The target is a calponin-homology (CH) domain of human plastin-3.

Target sequence (residues named without a prefix): KANDDIIVNWVNRTLSEAGKSTSIQSFKDKTISSSLAVVDLIDAIQPGCINYDLVKSGNLTEDDKHNNAKYAVSMARRIGARVYALPEDLVEVKPKMVMTVFACLMGRGM

Starting antibody Fv (heavy chain H: and light chain L:, each numbered sequentially): VH: EVQLVQSGAEVKKPGSSVKVSCKASGGSIRNLLVSWVRQAPGQGLEWMGVILPKFGDTNYAQKFQGRVTITADESTSTAYMELSSLRSEDTAVYYCARFNMDDFAFDYWGQGTLVTVSS VL: NFMLTQPHSVSESPGKTVTISCTRSSGDFEKIDLQWYQQRPGSAPTTVIYEGDKRPSGVPDRFSGSIDSSSNSASLTISGLKTEDEADYYCQSLDLSSFYIVFGGGTKLTVL

Predicted starting complex, target first:
């Protein structure tokens, strides 16, 4: 087994099976700060629930990252994941809080 | 509601292997995180490992690494725990339990399977 | 990985209050990382507290949980003790990064 984390593997395989191009290397992966992987995962769990016009991609400002994170946390809760994390936790990539976001989404998606 | 029903008690000799089954009813095992937890007589709970059948991913406690194999068969909705190179200290009740990612707790437990290792 | 340490045994009289501690050897407790189980003889464990302080349906409100960040410890408190509370109690935590589950050593509660 090359990947040592059940949650990371579940996230990446769920994204891949849904045709998403995002992935995470770990809960410390700095690319998580964009919230794009979280948004994609939400859409993979409940297809069509994400309005991608509200999601910025490319070279993001700090405001863009914060707005993406606010949308991601809001939509995670809307689809029923009991997320305790704040948007700032995603932007700053706080590992324990990032872990809880993905774990809660895994709970909803299972 | 999911129920977990385990195979019956076993008596084994040192050096042999045991394979305990855990059948899920009321739903598919595919999306369950199934752990195995054992308890030696008069002792505490000891986590052995986990499987997610959908992807076949496992993780084992370091103490059991190399001796335990956890598998699942989706067609029969059954998880298995095999422990090899048995010793007398492996005498215990072996539980399967579902780990619920929504509240991070074991919410369904099998009834337990007593495995006795003796000469 | 980390260890969870509980007192081996506690005892108290019916009607009184008991507190069972659970101390984590490394890393901080998060609410999400703390569960408590009751196990009566001959039975599988049952959840009495999850996510630090929440009670599953059917668990009496005399059971409560808390986390003390300053001592990196958690507590299960049982007030109005009844003889049916006599059981073993285990704390449990999860290391989400490795999906590693740790149980405390267990505490035998005797109601005298």
């Amino acid at each position: 087994k090359a990947n040592d984390d059940i949650i990371v593997n579940w996230v990446n395989r769920t994204l891949s099976e849904a045709g998403k191009s995002t992935s995470i290397q770990s809960f410390k992966d700095k690319t998580i700060s964009s919230s794009l992987a979280v948004v994609d995962l939400i859409d993979a769990i409940q297809p069509g629930c994400i309005n991608y016009d509200l999601v910025k991609s490319g070279n993001l400002t700090e405001d863009d990252k914060h707005n993406n994170a606010k949308y991601a946390v809001s939509m995670a809760r809307r689809i029923g994941a009991r997320v305790y994390a704040l948007p700032e936790d995603l932007v700053e990539v706080k590992p324990k809080m990032v872990m809880t976001v993905f774990a809660c989404l895994m709970g909803r998606g299972m | 509601e999911v129920q977990l029903v385990q195979s019956g008690a076993e008596v084994k000799k040192p050096g042999s292997s045991v394979k305990v089954s855990c059948k899920a009813s009321g739903g598919s095992i595919r999306n369950l995180l199934v752990s195995w937890v054992r308890q030696a007589p008069g002792q505490g709970l000891e986590w052995m490992g986990v499987i997610l059948p959908k992807f076949g991913d496992t993780n084992y406690a370091q103490k059991f690494q190399g001796r335990v194999t956890i598998t699942a068969d989706e067609s029969t909705s059954t998880a298995y725990m095999e422990l090899s190179s048995l010793r007398s200290e492996d005498t215990a009740v072996y539980y399967c339990a579902r780990f619920n990612m929504d509240d991070f707790a074991f919410d369904y437990w099998g009834q337990g399977t007593l495995v006795t290792v003796s000469s | 990985n980390f260890m969870l340490t509980q007192p081996h045994s506690v005892s108290e009289s019916p009607g009184k209050t008991v507190t069972i501690s659970c101390t984590r050897s490394s890393g901080d407790f998060e609410k999400i990382d703390l569960q408590w189980y009751q196990q009566r003889p001959g039975s599988a464990p049952t959840t009495v507290i999850y996510e630090g302080d929440k009670r599953p349906s059917g668990v009496p409100d005399r059971f409560s949980g808390s986390i003390d960040s300053s001592s990196n410890s958690a507590s299960l408190t049982i007030s109005g003790l009844k003889t049916e509370d006599e059981a073993d109690y285990y704390c449990q935590s999860l290391d989400l990064s490795s999906f590693y589950i740790v149980f405390g050593g267990g505490t035998k509660l005797t109601v005298l």

All the structures and binding effects that follow are predicted by computation, and none has been measured.

## Variant 1: both CDR3 loops

What happens when H:D102R reverses a charge in CDR-H3 and L:L96I reshapes a side chain in CDR-L3?

Result: Predicted affinity is higher than at the start. H:Arg102 loses the aspartate's salt bridge to target Arg82, but keeps the backbone hydrogen bond and reaches Gly107, while H:Asp103 takes over the bridge. L:Ile96 stays on Met99, shifting from Thr100 and Ala103 to Pro95 and Lys96. Either mutation could be responsible, and this pair becomes the reference.

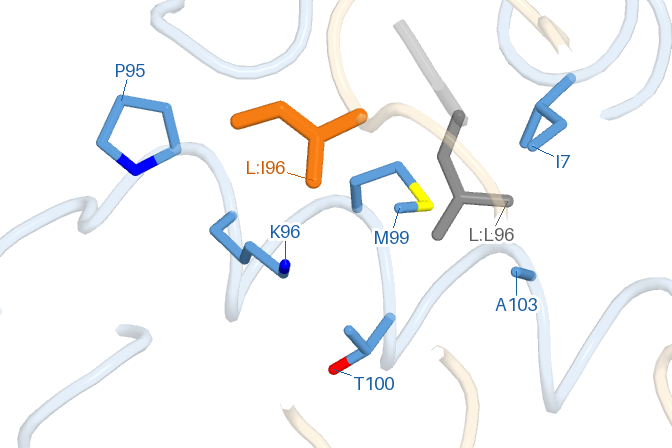
L:L96I near target Met99, Thr100 and Lys96, with the old side chain gray, the new one orange and the target blue. These views use one predicted model apiece and draw its polar contacts as dashes; only those that persist from model to model count as bonds in the text.

## Variant 2: CDR-H1 and CDR-H3

How do a bulkier H:N31W and a more polar H:M101Q fare together?

Result: This variant is far less likely to bind, by the model, so the reference stays. H:Asn31 only grazes Met110, whereas H:Met101 lies against Ile7, Ala103, Met106 and Met110. A polar amide probably suits that hydrophobic patch poorly, but the variant cannot be placed reliably, and the tryptophan may share the blame.

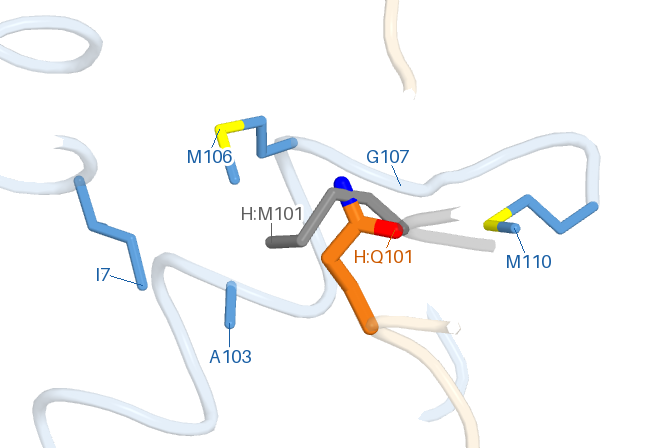
H:M101Q with target Ile7, Ala103, Met106 and Met110.

## Variant 3: a ring in CDR-H2

What does H:D57Y do by trading an acid for an aromatic ring?

Result: It is predicted to weaken binding and is dropped. The tyrosine rests against Ile6, Asn9 and Arg13, but gives up the aspartate's hydrogen bond to Asn9. Contacts shift elsewhere too, suggesting that the ring is awkward to accommodate.

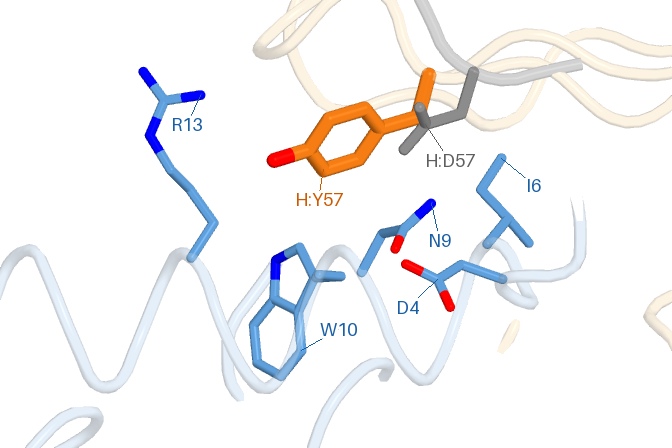
H:D57Y beside target Ile6, Asn9 and Arg13.

## Variant 4: light-chain charges

Suppose L:D28Q removes a charge from CDR-L1 and L:K54D reverses one in CDR-L2: what follows?

Result: Predicted affinity is about the same, and the reference stands. L:Gln28 keeps the backbone hydrogen bond to Lys96. Where the lysine only brushes Arg82, L:Asp54 forms a salt bridge, but H:Arg102 and H:Asp103 lose their bonds to that arginine. Gains and losses appear to cancel.

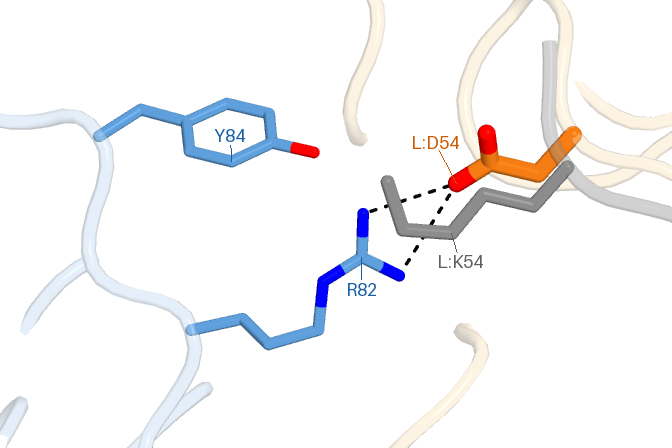
L:K54D with target Arg82 and Tyr84.

## Variant 5: aromatics in CDR-H1 and CDR-L2

Does the added bulk of H:L33F and L:K54W help or hurt?

Result: The pair comes out far behind in the prediction and is discarded. H:Phe33 extends the leucine's Met110 contact to Ile6 and Met106, while H:Met101 loses Ile7 and Met106, perhaps through crowding. L:Trp54, like the lysine, hardly reaches Tyr84. Their separate effects are unresolved.

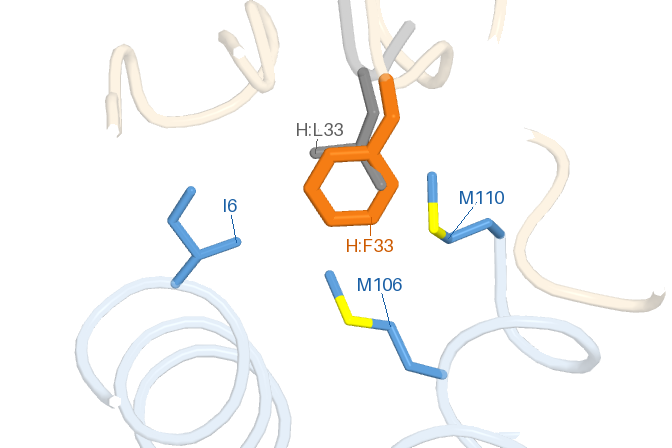
H:L33F among target Ile6, Met106 and Met110.

## Variant 6: along CDR-L3

What would you expect from L:S97H with L:F99M?

Result: Together they are expected to reduce affinity, so neither is kept. Replacing a serine at the fringe, H:His97 meets Asp4, Phe27 and Met99 and bonds to Asp4 backbone to backbone. However, L:Met99 holds only Ile6, where the phenylalanine also covers Ile7, and H:Met101 loses Ile7 too. Uncovering that hydrophobic residue may outweigh the gains.

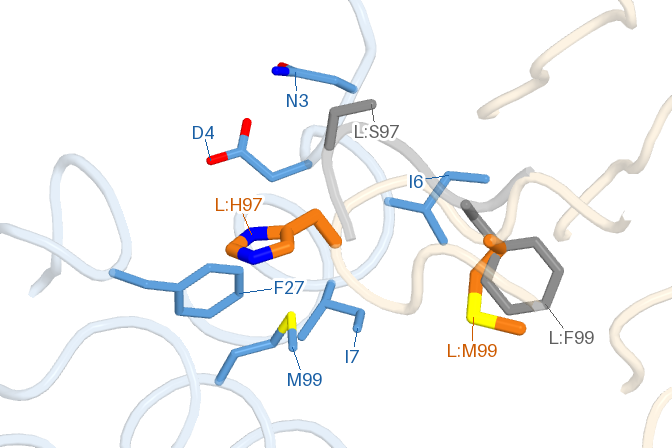
L:S97H and L:F99M near target Asp4, Ile6, Ile7 and Phe27, with the old binder laid onto the new pose.

## Variant 7: back to leucine

What if L:I96L restores the original CDR-L3 residue?

Result: The prediction is essentially level, and L:Ile96 stays. Leucine keeps Lys96 and Met99, losing Pro95. Since this variant differs from the start only by H:D102R, that mutation probably accounts for the gain in variant 1.

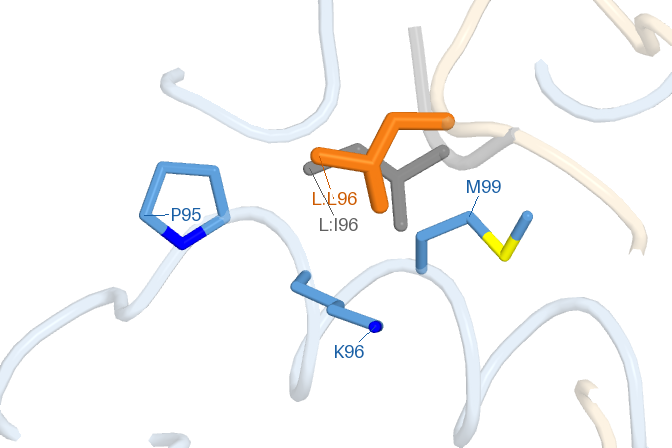
L:I96L with target Pro95, Lys96 and Met99.

## Variant 8: paired tyrosines

How does the interface respond to H:M101Y in CDR-H3 and L:D33Y in CDR-L1?

Result: Predicted affinity is far lower, and the reference is retained. The mutations replace both the methionine in the hydrophobic patch and an aspartate that forms a salt bridge with Lys96. A rigid ring may not fit where methionine bends, but no dependable structure emerges to show this.

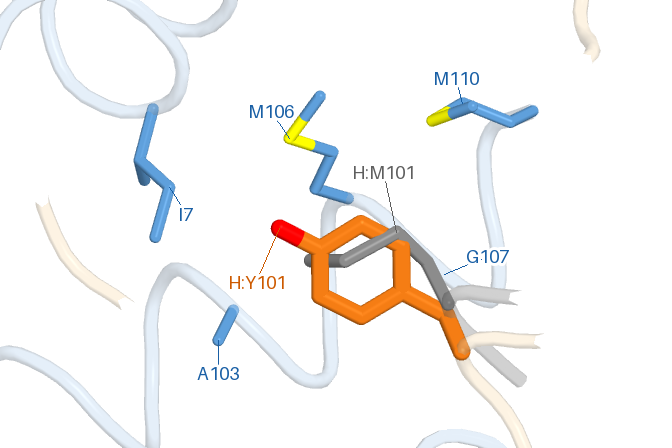
H:M101Y with target Ile7, Ala103, Met106 and Met110.

## Variant 9: neutral residues in CDR-L1

What comes of removing opposite charges with L:K31G and L:D33N?

Result: The pair is predicted to strengthen binding and becomes the reference. L:Gly31 largely gives up the lysine's contact with Tyr84, and L:Asn33 loses the salt bridge to Lys96, so the mutated residues' own contacts do not explain the gain. The loop may settle differently, since L:Glu30 gains a backbone hydrogen bond to Tyr84.

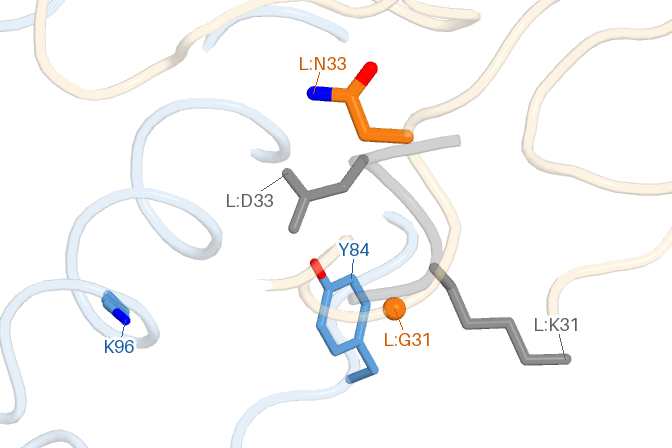
L:K31G and L:D33N with target Tyr84 and Lys96.

## Variant 10: phenylalanine alone

How does H:L33F behave by itself in the new reference?

Result: It comes out behind in the prediction, so leucine remains. Again the ring adds Ile6 and Met106 to the Met110 contact, but now H:Arg102 loses its hydrogen bond to the Gly80 backbone and L:Ile96 leaves Thr100. Both variants with this ring suggest that extra bulk here disturbs other contacts.

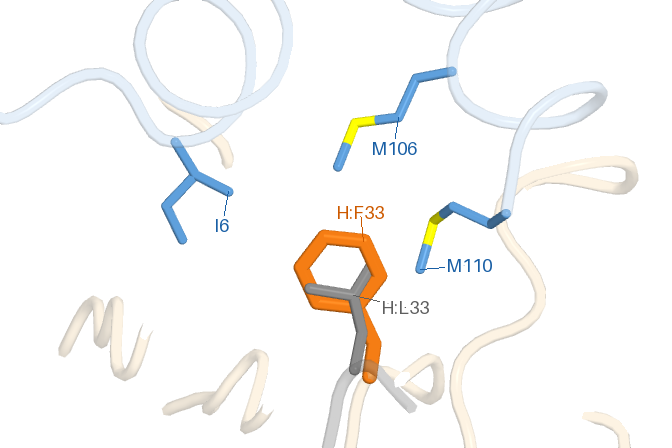
H:L33F against target Ile6, Met106 and Met110.

## Variant 11: an amide in CDR-L3

Does lengthening a polar side chain with L:S98N matter?

Result: Expected affinity hardly moves, and serine is retained. Both residues merely skim Asp5, so this position seems to contribute little.

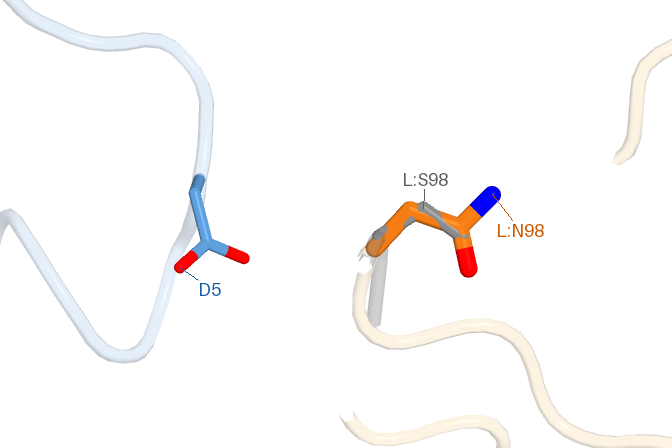
L:S98N beside target Asp5.

## Variant 12: amides in CDR-H2 and CDR-L1

Where do H:F55Q and L:G31N leave the design?

Result: It is about as likely to bind, by the model, and the reference holds. H:Phe55 lies against Trp10, Arg13 and Glu17. Glutamine loses Glu17 but adds hydrogen bonds to the Ile6 and Trp10 backbones, while L:Asn31 reaches Tyr84 and Thr100. These additions may offset the missing ring.

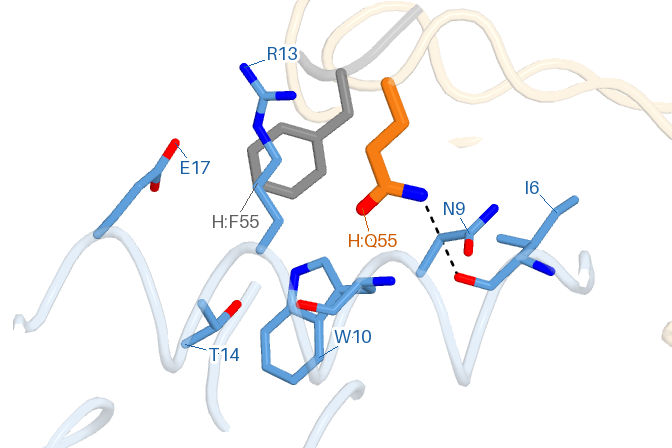
H:F55Q near target Ile6, Trp10, Arg13 and Glu17.

## Variant 13: hydrophobic CDR3 positions

What is the effect of combining H:F104M with L:I96N?

Result: Predicted binding is little changed, and neither is adopted. H:Met104 nearly loses the phenylalanine's contact with Ala103, and L:Asn96 leaves Met99, Thr100 and Ala103 for Lys96. New heavy-chain contacts with Ile6 and Met106 may compensate.

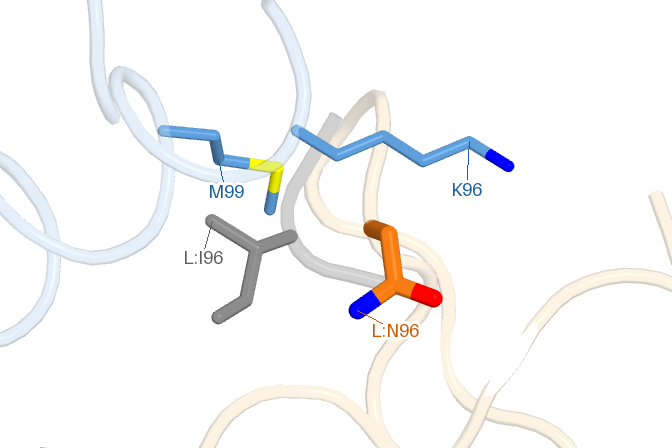
L:I96N near target Lys96 and Met99, with the old binder laid onto the new pose.

## Variant 14: threonine in CDR-H2

What happens when H:D57T replaces the acid with a small, neutral side chain?

Result: The mutation is expected to enhance affinity and is kept. H:Thr57 retains Asn9 and adds Asp4, while H:Thr58 gains backbone hydrogen bonding with Asp4 and H:Asn59 bonds to Asn3. Removing a negative charge plausibly lets the loop approach Asp4. Tyrosine also removes that charge yet lowers predicted affinity, so size probably matters too.

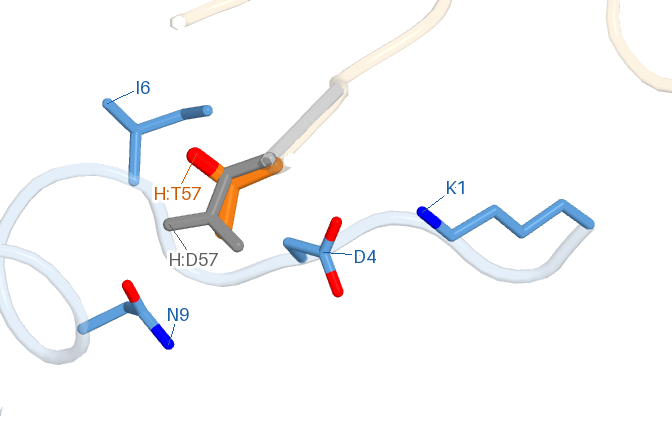
H:D57T with target Lys1, Asp4, Ile6 and Asn9.

## What the target wants

Variant 14 is the best overall, far ahead of the start in the prediction. It carries H:D57T, H:D102R, L:K31G, L:D33N and L:L96I.

Final sequence: VH: EVQLVQSGAEVKKPGSSVKVSCKASGGSIRNLLVSWVRQAPGQGLEWMGVILPKFGTTNYAQKFQGRVTITADESTSTAYMELSSLRSEDTAVYYCARFNMRDFAFDYWGQGTLVTVSS VL: NFMLTQPHSVSESPGKTVTISCTRSSGDFEGINLQWYQQRPGSAPTTVIYEGDKRPSGVPDRFSGSIDSSSNSASLTISGLKTEDEADYYCQSLDISSFYIVFGGGTKLTVL

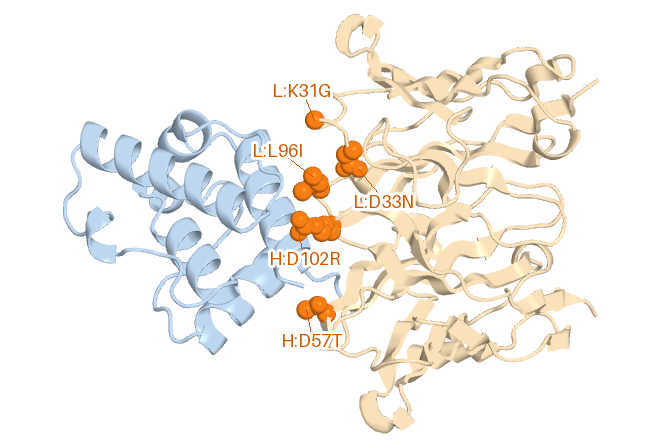
The final complex, with the target pale blue, the binder pale orange and the mutated side chains as orange spheres.

The predictions favor hydrophobic cover for the target's helical patch of Ile6, Ile7, Ala103, Met106 and Met110, supplied by flexible H:Met101, modestly sized H:Leu33 and aromatic L:Phe99. Around it, they favor a small neutral residue at H:57 near Asp4, and arginine at H:102, with H:Asp103 and L:Glu51 pairing with target Arg82. L:Gly31 and L:Asn33 are favored as a pair. H:55, H:104, L:96 and L:98 appear more tolerant.

They argue against rings at H:33 and H:57 and, less certainly because those mutations come in pairs, against replacing H:Met101 or L:Phe99. Extra contacts seem to bring no predicted benefit when they come at the expense of the hold on Ile7 or Arg82.